The target was ADAMTS like 1.

Target sequence: MSPVLDKDTLWDAWGSWSECSRTCGGGASYSLRRCLSSKTCEGQNIKYRTCSNVDCPPDAGDFRAQQCSAHADVRYLGQYHEWLPVYNDPDNPCALKCKAKGSGLLVELAPKVLDGTRCYTESLDMCISGVCQVGGKPRGFLGFFDCICIVRHFLM

Starting minibinder: MTQIELLFDVFKQNPDDPNVAFHFLLDAMRAIKRYGVDGAEGREALRRLLEVKPEFSRAERRVIERYQ

Predicted structure:
Amino acid sequence: MSPVLDKDTLWDAWGSWSECSRTCGGGASYSLRRCLSSKTCEGQNIKYRTCSNVDCPPDAGDFRAQQCSAHADVRYLGQYHEWLPVYNDPDNPCALKCKAKGSGLLVELAPKVLDGTRCYTESLDMCISGVCQVGGKPRGFLGFFDCICIVRHFLM
Amino acid sequence: MTQIELLFDVFKQNPDDPNVAFHFLLDAMRAIKRYGVDGAEGREALRRLLEVKPEFSRAERRVIERYQ
Repeated sequence: MSPVLDKDTLWDAWGSWSECSRTCGGGASYSLRRCLSSKTCEGQNIKYRTCSNVDCPPDAGDFRAQQCSAHADVRYLGQYHEWLPVYNDPDNPCALKCKAKGSGLLVELAPKVLDGTRCYTESLDMCISGVCQVGGKPRGFLGFFDCICIVRHFLM
Repeated sequence: MTQIELLFDVFKQNPDDPNVAFHFLLDAMRAIKRYGVDGAEGREALRRLLEVKPEFSRAERRVIERYQ
């Protein structure tokens, strides 16, 4: 058998998709597989998909801001800071960059935002494993004639 | 193998990846909340959480705690 077939046939099947990590505002679901070989299998043992790509209620917090604020009780350069989120970073929107209130100190507090964090303001694209995933087009126009509601099947 | 067991193996292979840690902690806590520690799923989740508790960063734990 060819080396490619051995690598491909040594994986167990992908499992069912997990429950979405969030119920709104963007999230991720994962599926797993197991290498059945005593050797290392080629490829990935986890894959992701986007889910819950609807806006949260207005009184929900901002997910990126919550990730920055979670670092408030860890010292940075000997001091505690109130960290505010940096949005729309043109270099890497999926890094957790935060700005200290007052001083304006800009720091990458984590190399990746948590899965489901929107890449940009006013966008449905979300970060999965530190990579901005192009979100599906909004369902609003596609559902226009289904029920005279926000879901329209002619949109996009 | 259960989904928690497989995810734990992925976490052990990627202990510095905050997203794998996030998914593992979230789903372990969900299993305990949903099934309790007397059932197989909750007991397995608790066992795996106890094996890795030093590896979770404080920030990751705080974000997950807000979604409990």

Every structure and every effect on binding described here was computed rather than measured.

## Round 1

The first replacements were N19I, H23Q, R34Y and A59L. The binder's Asn19 and His23 had hydrogen-bonded to target Asp115, Arg34 had paired with target Glu19, and Ala59 had rested against target Ala70 and His71.

When these were introduced, predicted binding declined sharply, and the starting design remained the parent sequence. No reliable complex emerged, perhaps because several polar pairings were disturbed together.

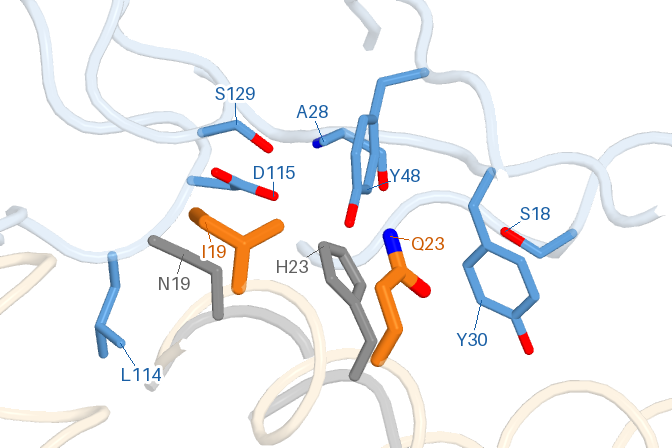
H23Q and N19I overlaid on the earlier pose, with old side chains gray, new ones orange, and target residues, including Tyr30 and Asp115, blue. The close-ups each come from a single predicted structure, whose polar contacts are dashed; the discussion ignores those that don't recur across predictions.

## Round 2

Consider F22Y, E55K, R58N and A59R. Binder Phe22 had contacted target Ser21 and Leu114, Arg58 had formed a salt bridge with target Asp73, and Ala59 had touched target Ala70. Binder Glu55 had no lasting partner.

Predicted affinity was raised, and this became the parent sequence. Tyr22 kept the old ring's contacts, while Asn58 and Arg59 only grazed the target. The contacts did not explain the gain.

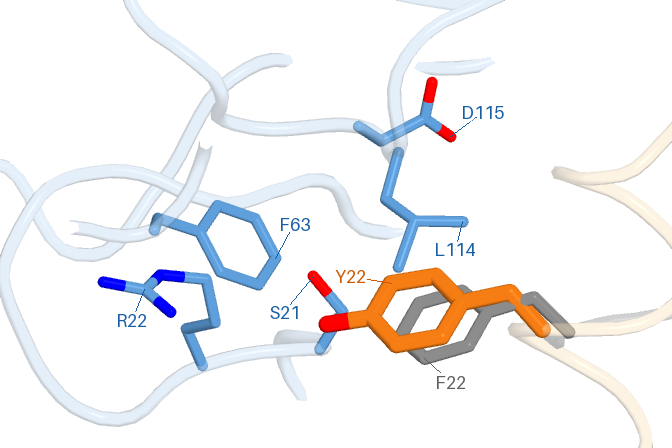
F22Y near target Ser21, Phe63 and Leu114.

## Round 3

N19E and N58D introduced two acids. Binder Asn19 had hydrogen-bonded to the target backbone at Val113 and Asp115, and Asn58 had brushed target Asp73.

Upon replacement, the complex was predicted to form less readily, and the parent sequence stayed. The binder shifted, Glu19 engaged target Tyr48 and Arg152, and Asp58 lost contact. Repulsion from the two target aspartates may have contributed.

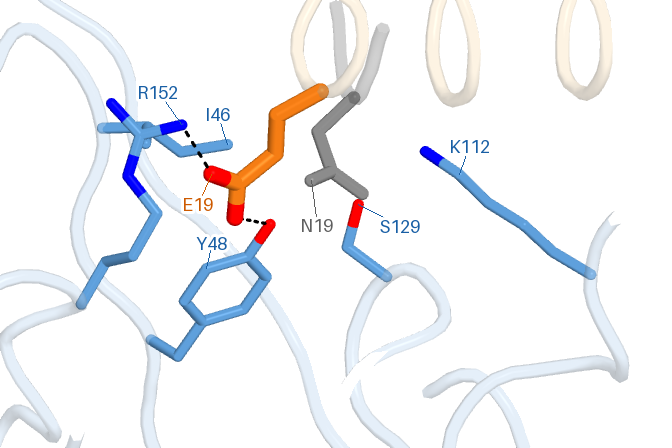
N19E near target Ile46, Tyr48 and Arg152, with the old binder overlaid on the new pose.

## Round 4

This round combined L7R, D16R, P18L and H23N. Binder Leu7 had packed against target Tyr30 and Leu32, Pro18 against target Lys112, and His23 among target Ala28, Tyr30, Tyr48 and Asp115. Binder Asp16 had no steady contact.

The computed effect on binding was strongly unfavorable, and nothing was kept. The binder could not be placed with confidence, possibly in part because Arg7 brought charge to a hydrophobic patch.

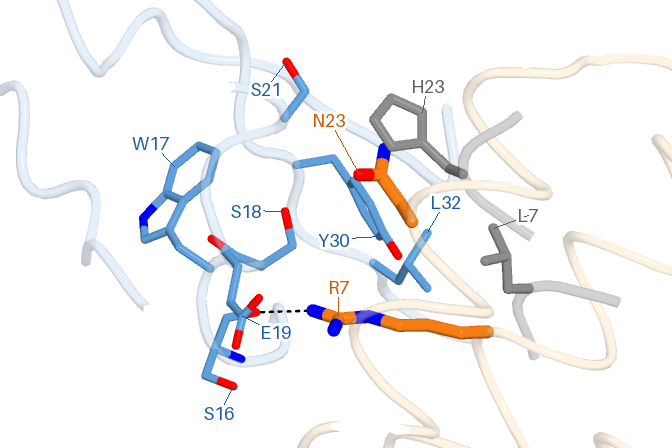
L7R and H23N with target Trp17, Tyr30 and Leu32.

## Round 5

L7I and D27I changed two binder residues lying against target Tyr30, one of which, Asp27, also hydrogen-bonded to it.

As modelled, the pair was a large loss for binding and was dropped. Ile7 touched only target Leu32, Ile27 could not supply the hydrogen bond, and binder Gln3 also left the tyrosine. Poorer engagement of that ring was the likely cost.

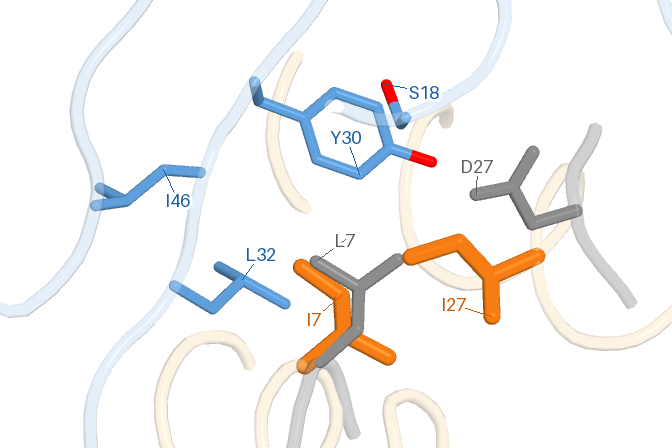
L7I and D27I beside target Tyr30 and Leu32.

## Round 6

Next came R34L and R59K. Binder Arg34 had formed a salt bridge with target Glu19, while Arg59 had lightly touched target Ala70 and Asp73.

When both entered the parent sequence, predicted binding declined, so neither was retained. Leu34 found no partner, and Lys59 merely skimmed target Asp73. The missing salt bridge was the simplest explanation.

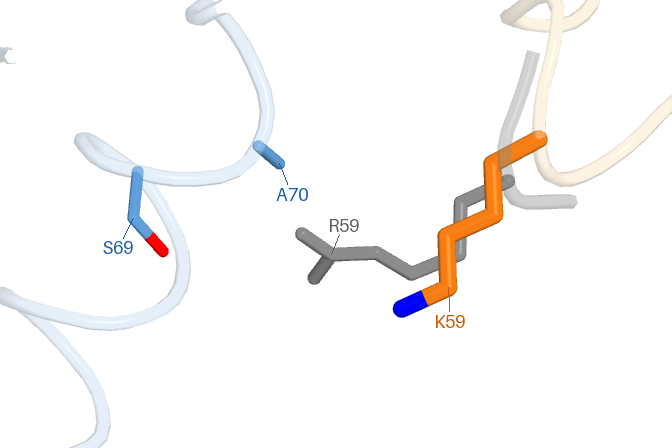
R59K near target Ser69 and Ala70.

## Round 7

Take H23M and N58L. Binder His23 had sat against target Tyr30 and Tyr48 while hydrogen-bonding to target Asp115, and Asn58 had just reached target Asp73.

Modelled affinity was greatly lowered, and the parent sequence stood. Leu58 packed against target Asp73, and Met23 kept both tyrosines but lost the hydrogen bond. This suggested that hydrophobic bulk alone was insufficient at position 23.

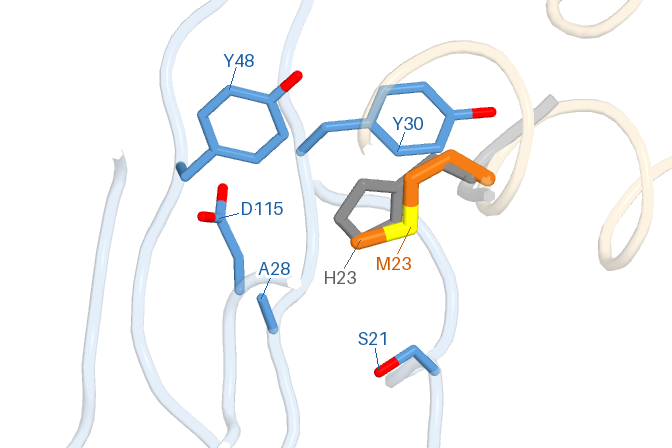
H23M among target Ala28, Tyr30, Tyr48 and Asp115.

## Round 8

A28S and A31L replaced two alanines in the binder's second helix, neither in steady contact with the target.

With these replacements, the complex was expected to form more readily, and both were carried forward. The new residues also lacked target partners, but binder Leu6 gained contact with target Leu32, and Gln3 moved from target Tyr30 to that leucine's backbone. The benefit may have been indirect, through helix packing.

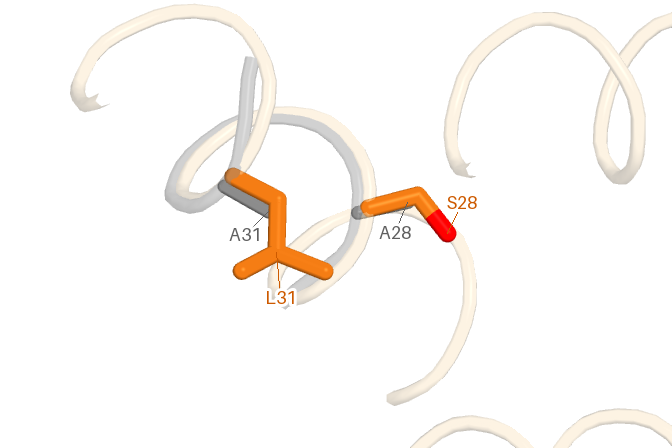
A28S and A31L, with no target residue near enough to draw.

## Round 9

The replacements were L6Q, L26R, R59L and R62M. Binder Leu6 had touched target Leu32 and Arg34, Leu26 target Ser21, and Arg59 target Ala70, while Arg62 had paired with target Asp73.

The predicted effect was unfavorable, and the set was discarded. In a shifted pose, Gln6 and Arg26 kept their predecessors' partners, Leu59 reached target Leu114, and Met62 lay against a patch including target Phe63. The added packing apparently did not offset losses such as the salt bridge.

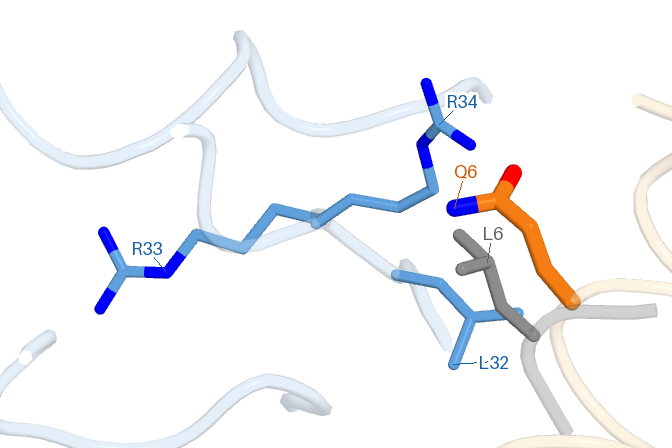
L6Q beside target Leu32, Arg33 and Arg34.

## Round 10

L7E and L26Y exchanged two binder leucines, the first lying on target Tyr30 and Leu32, the second on target Ser21.

By prediction, this was a heavy loss for binding, and the parent sequence was kept. No dependable arrangement was found. Burying Glu7 would probably be costly, although the bulkier Tyr26 could also have interfered.

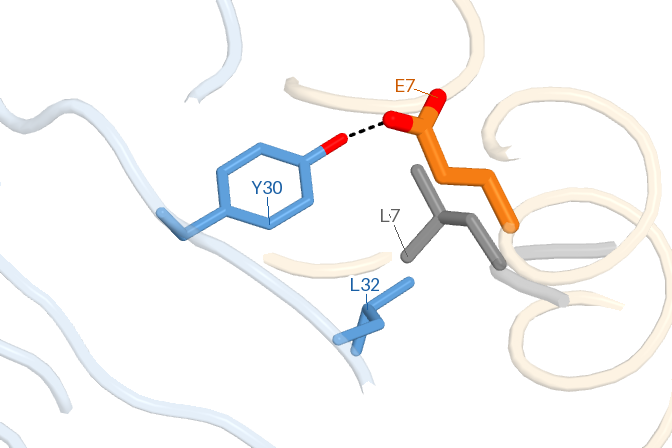
L7E with target Tyr30 and Leu32.

## Round 11

This round paired P54D with N58R. Binder Pro54, in the third helix, had no stable target contact, and Asn58 had grazed target Asp73 and Val74.

When the pair was introduced, predicted binding improved, giving a new parent sequence. Asp54 had no target partner and Arg58 only brushed target Asp73, but the binder settled differently, with Arg59 now forming a salt bridge to that aspartate. The repositioning, or extra positive charge near the acid, may have helped.

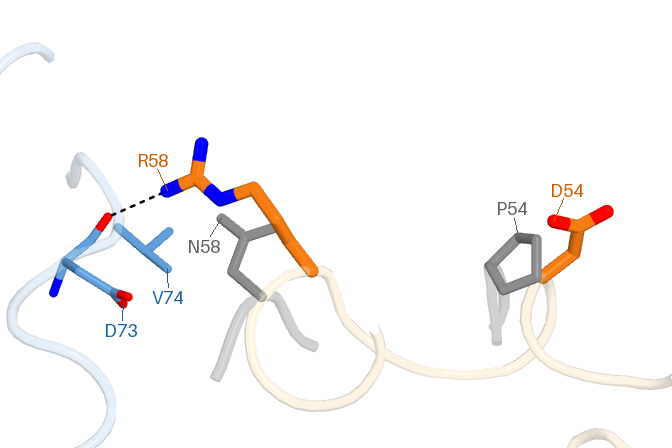
N58R and P54D with target Asp73 and Val74.

## Round 12

Consider L6A and L7M in the binder's first helix. Both leucines had contacted target Leu32, with Leu6 also reaching target Arg34 and Leu7 target Tyr30.

Computed affinity fell far below that of the parent sequence, which was retained. The pose moved, and Ala6 no longer reached target Arg34, though Met7 kept both partners. The leucines probably fitted this surface more closely.

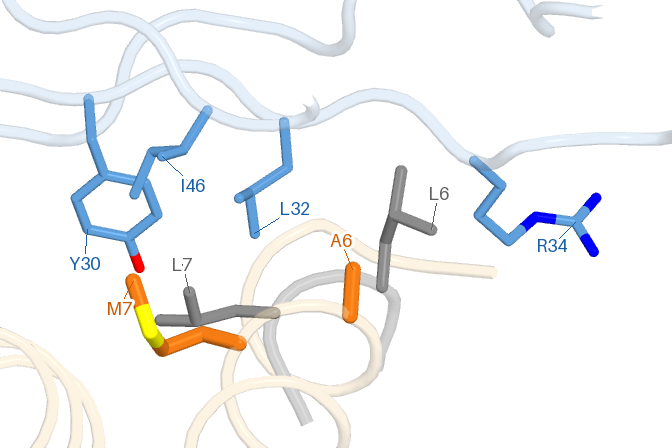
L7M and L6A near target Tyr30, Leu32 and Arg34.

## Round 13

N19Y and R59Y introduced two aromatic rings. Binder Asn19 had by now been hydrogen-bonding to target Tyr48 and Asp115, and Arg59 pairing with target Asp73.

Upon replacement, the complex was predicted to form much less readily, and both were rejected. The binder shifted, leaving Tyr19 against target Tyr48 and Tyr59 without a partner. Binder His23 also lost its bond to target Asp115, so broken polar contacts were a likely cause.

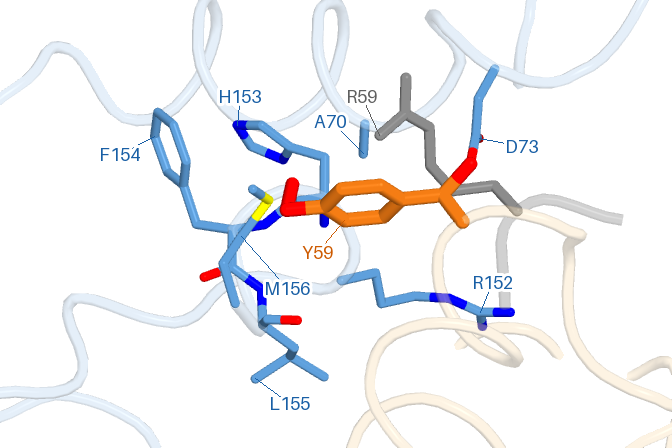
R59Y with target Ala70, Asp73 and Phe154.

## Round 14

L6V, V10Q, Y22L and H23P came together. Binder Leu6 had touched target Leu32 and Arg34, Val10 target Asn45, and Tyr22 target Leu114, while His23 had occupied the site beside target Tyr30 and Asp115.

The modelled effect on binding was highly unfavorable, and none was adopted. No trustworthy pose resulted. Proline may have distorted the second helix, though its effect was not isolated.

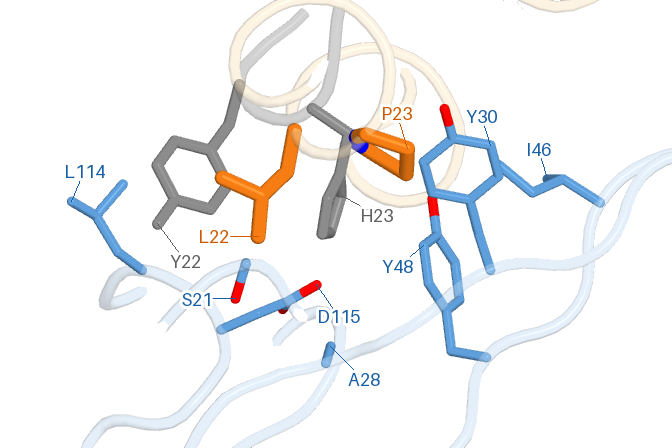
Y22L and H23P overlaid on the earlier pose, near target Tyr30, Leu114 and Asp115.

## Round 15

R30V and R59I replaced two binder arginines. Arg30 had hydrogen-bonded to the target backbone at Cys20 and Ser21, and Arg59 had paired with target Asp73.

This amounted to a major predicted loss for binding, leaving the parent sequence unchanged. In the altered pose, Val30 made no lasting contact, and Ile59 rested on target Ala70 and Asp73. These short, nonpolar side chains presumably could not substitute for arginine's reach and charge.

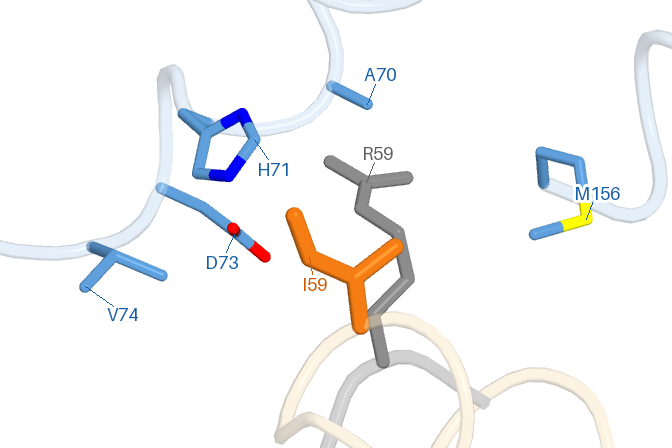
R59I near target Ala70, His71 and Asp73.

## Round 16

The replacements were M1K, Q3T, H23L and R62K. Binder Met1 had grazed target Arg34, Gln3 had hydrogen-bonded to the backbone of target Ser16, and His23 and Arg62 had engaged target Asp115 and Asp73, respectively.

When they were introduced, expected binding declined steeply, and all were dropped. The binder moved, Thr3 touched only target Tyr30, and neither lysine held a contact. Leu23 kept both target tyrosines but, like methionine earlier, lacked the hydrogen bond, plausibly part of the cost.

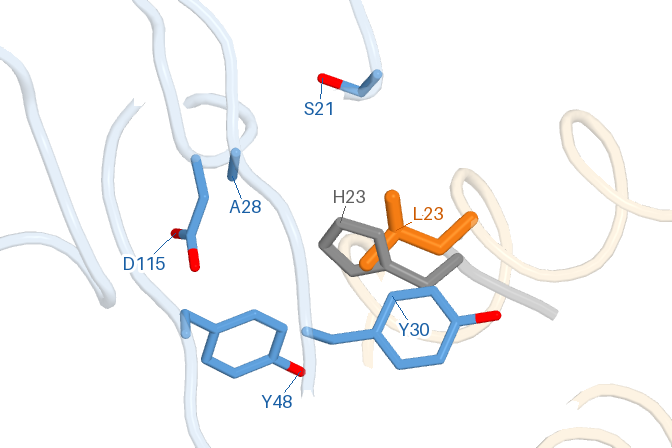
H23L among target Tyr30, Tyr48 and Asp115.

## Round 17

Take Q3H, Q13S, H23Q and D27W. The original binder residues had hydrogen-bonded to target Ser16, Asn45, Asp115 and Tyr30, respectively.

Predicted affinity was sharply lowered, and the parent sequence remained. The binder's placement was too uncertain to assign contacts, perhaps because so much hydrogen bonding changed at once.

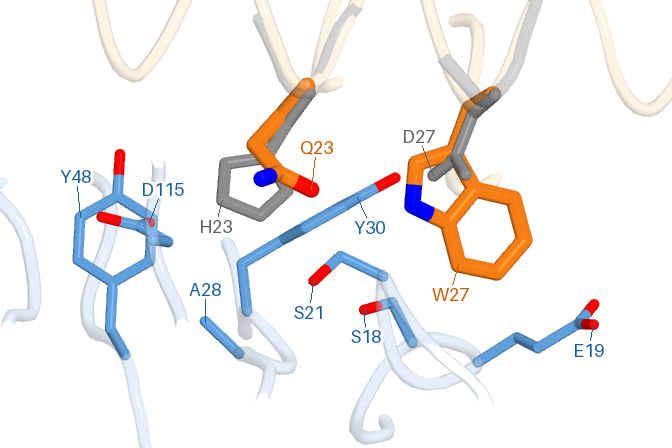
H23Q and D27W overlaid on the earlier pose, near target Tyr30, Tyr48 and Asp115.

## What the predictions favored

The best design came from round 11 and was predicted to bind far better than the start. It carried F22Y, A28S, A31L, P54D, E55K and A59R, with position 58 restored to arginine.

Final sequence: MTQIELLFDVFKQNPDDPNVAYHFLLDSMRLIKRYGVDGAEGREALRRLLEVKDKFSRRERRVIERYQ

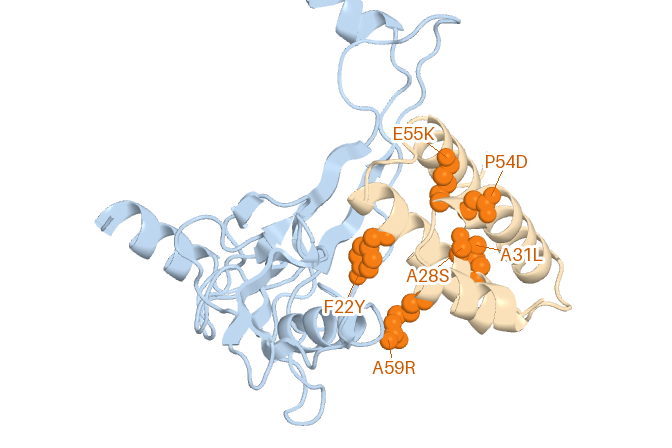
The final complex, with the target pale blue, the binder pale orange and side chains differing from the start as orange spheres.

The predicted gains came mostly from replacements at or beyond the edge of the interface. Because replacements always came in groups, preferences at single positions remained inferences.

On the binder's first helix, the predictions favored leucines at 6 and 7 to cover target Leu32 and Tyr30. On the second, they favored hydrogen-bonding side chains, namely Asn19 and His23 for target Asp115 and Asp27 for target Tyr30, alongside an aromatic ring at 22 against target Leu114. Arginine suited position 30 for the target backbone, 34 for target Glu19, and 59 and 62 for target Asp73.

They disfavored charge at binder position 7, acids facing the target's aspartates, and nonpolar replacements for those arginines. Most consistently, every variant that gave up His23 was predicted to bind far worse.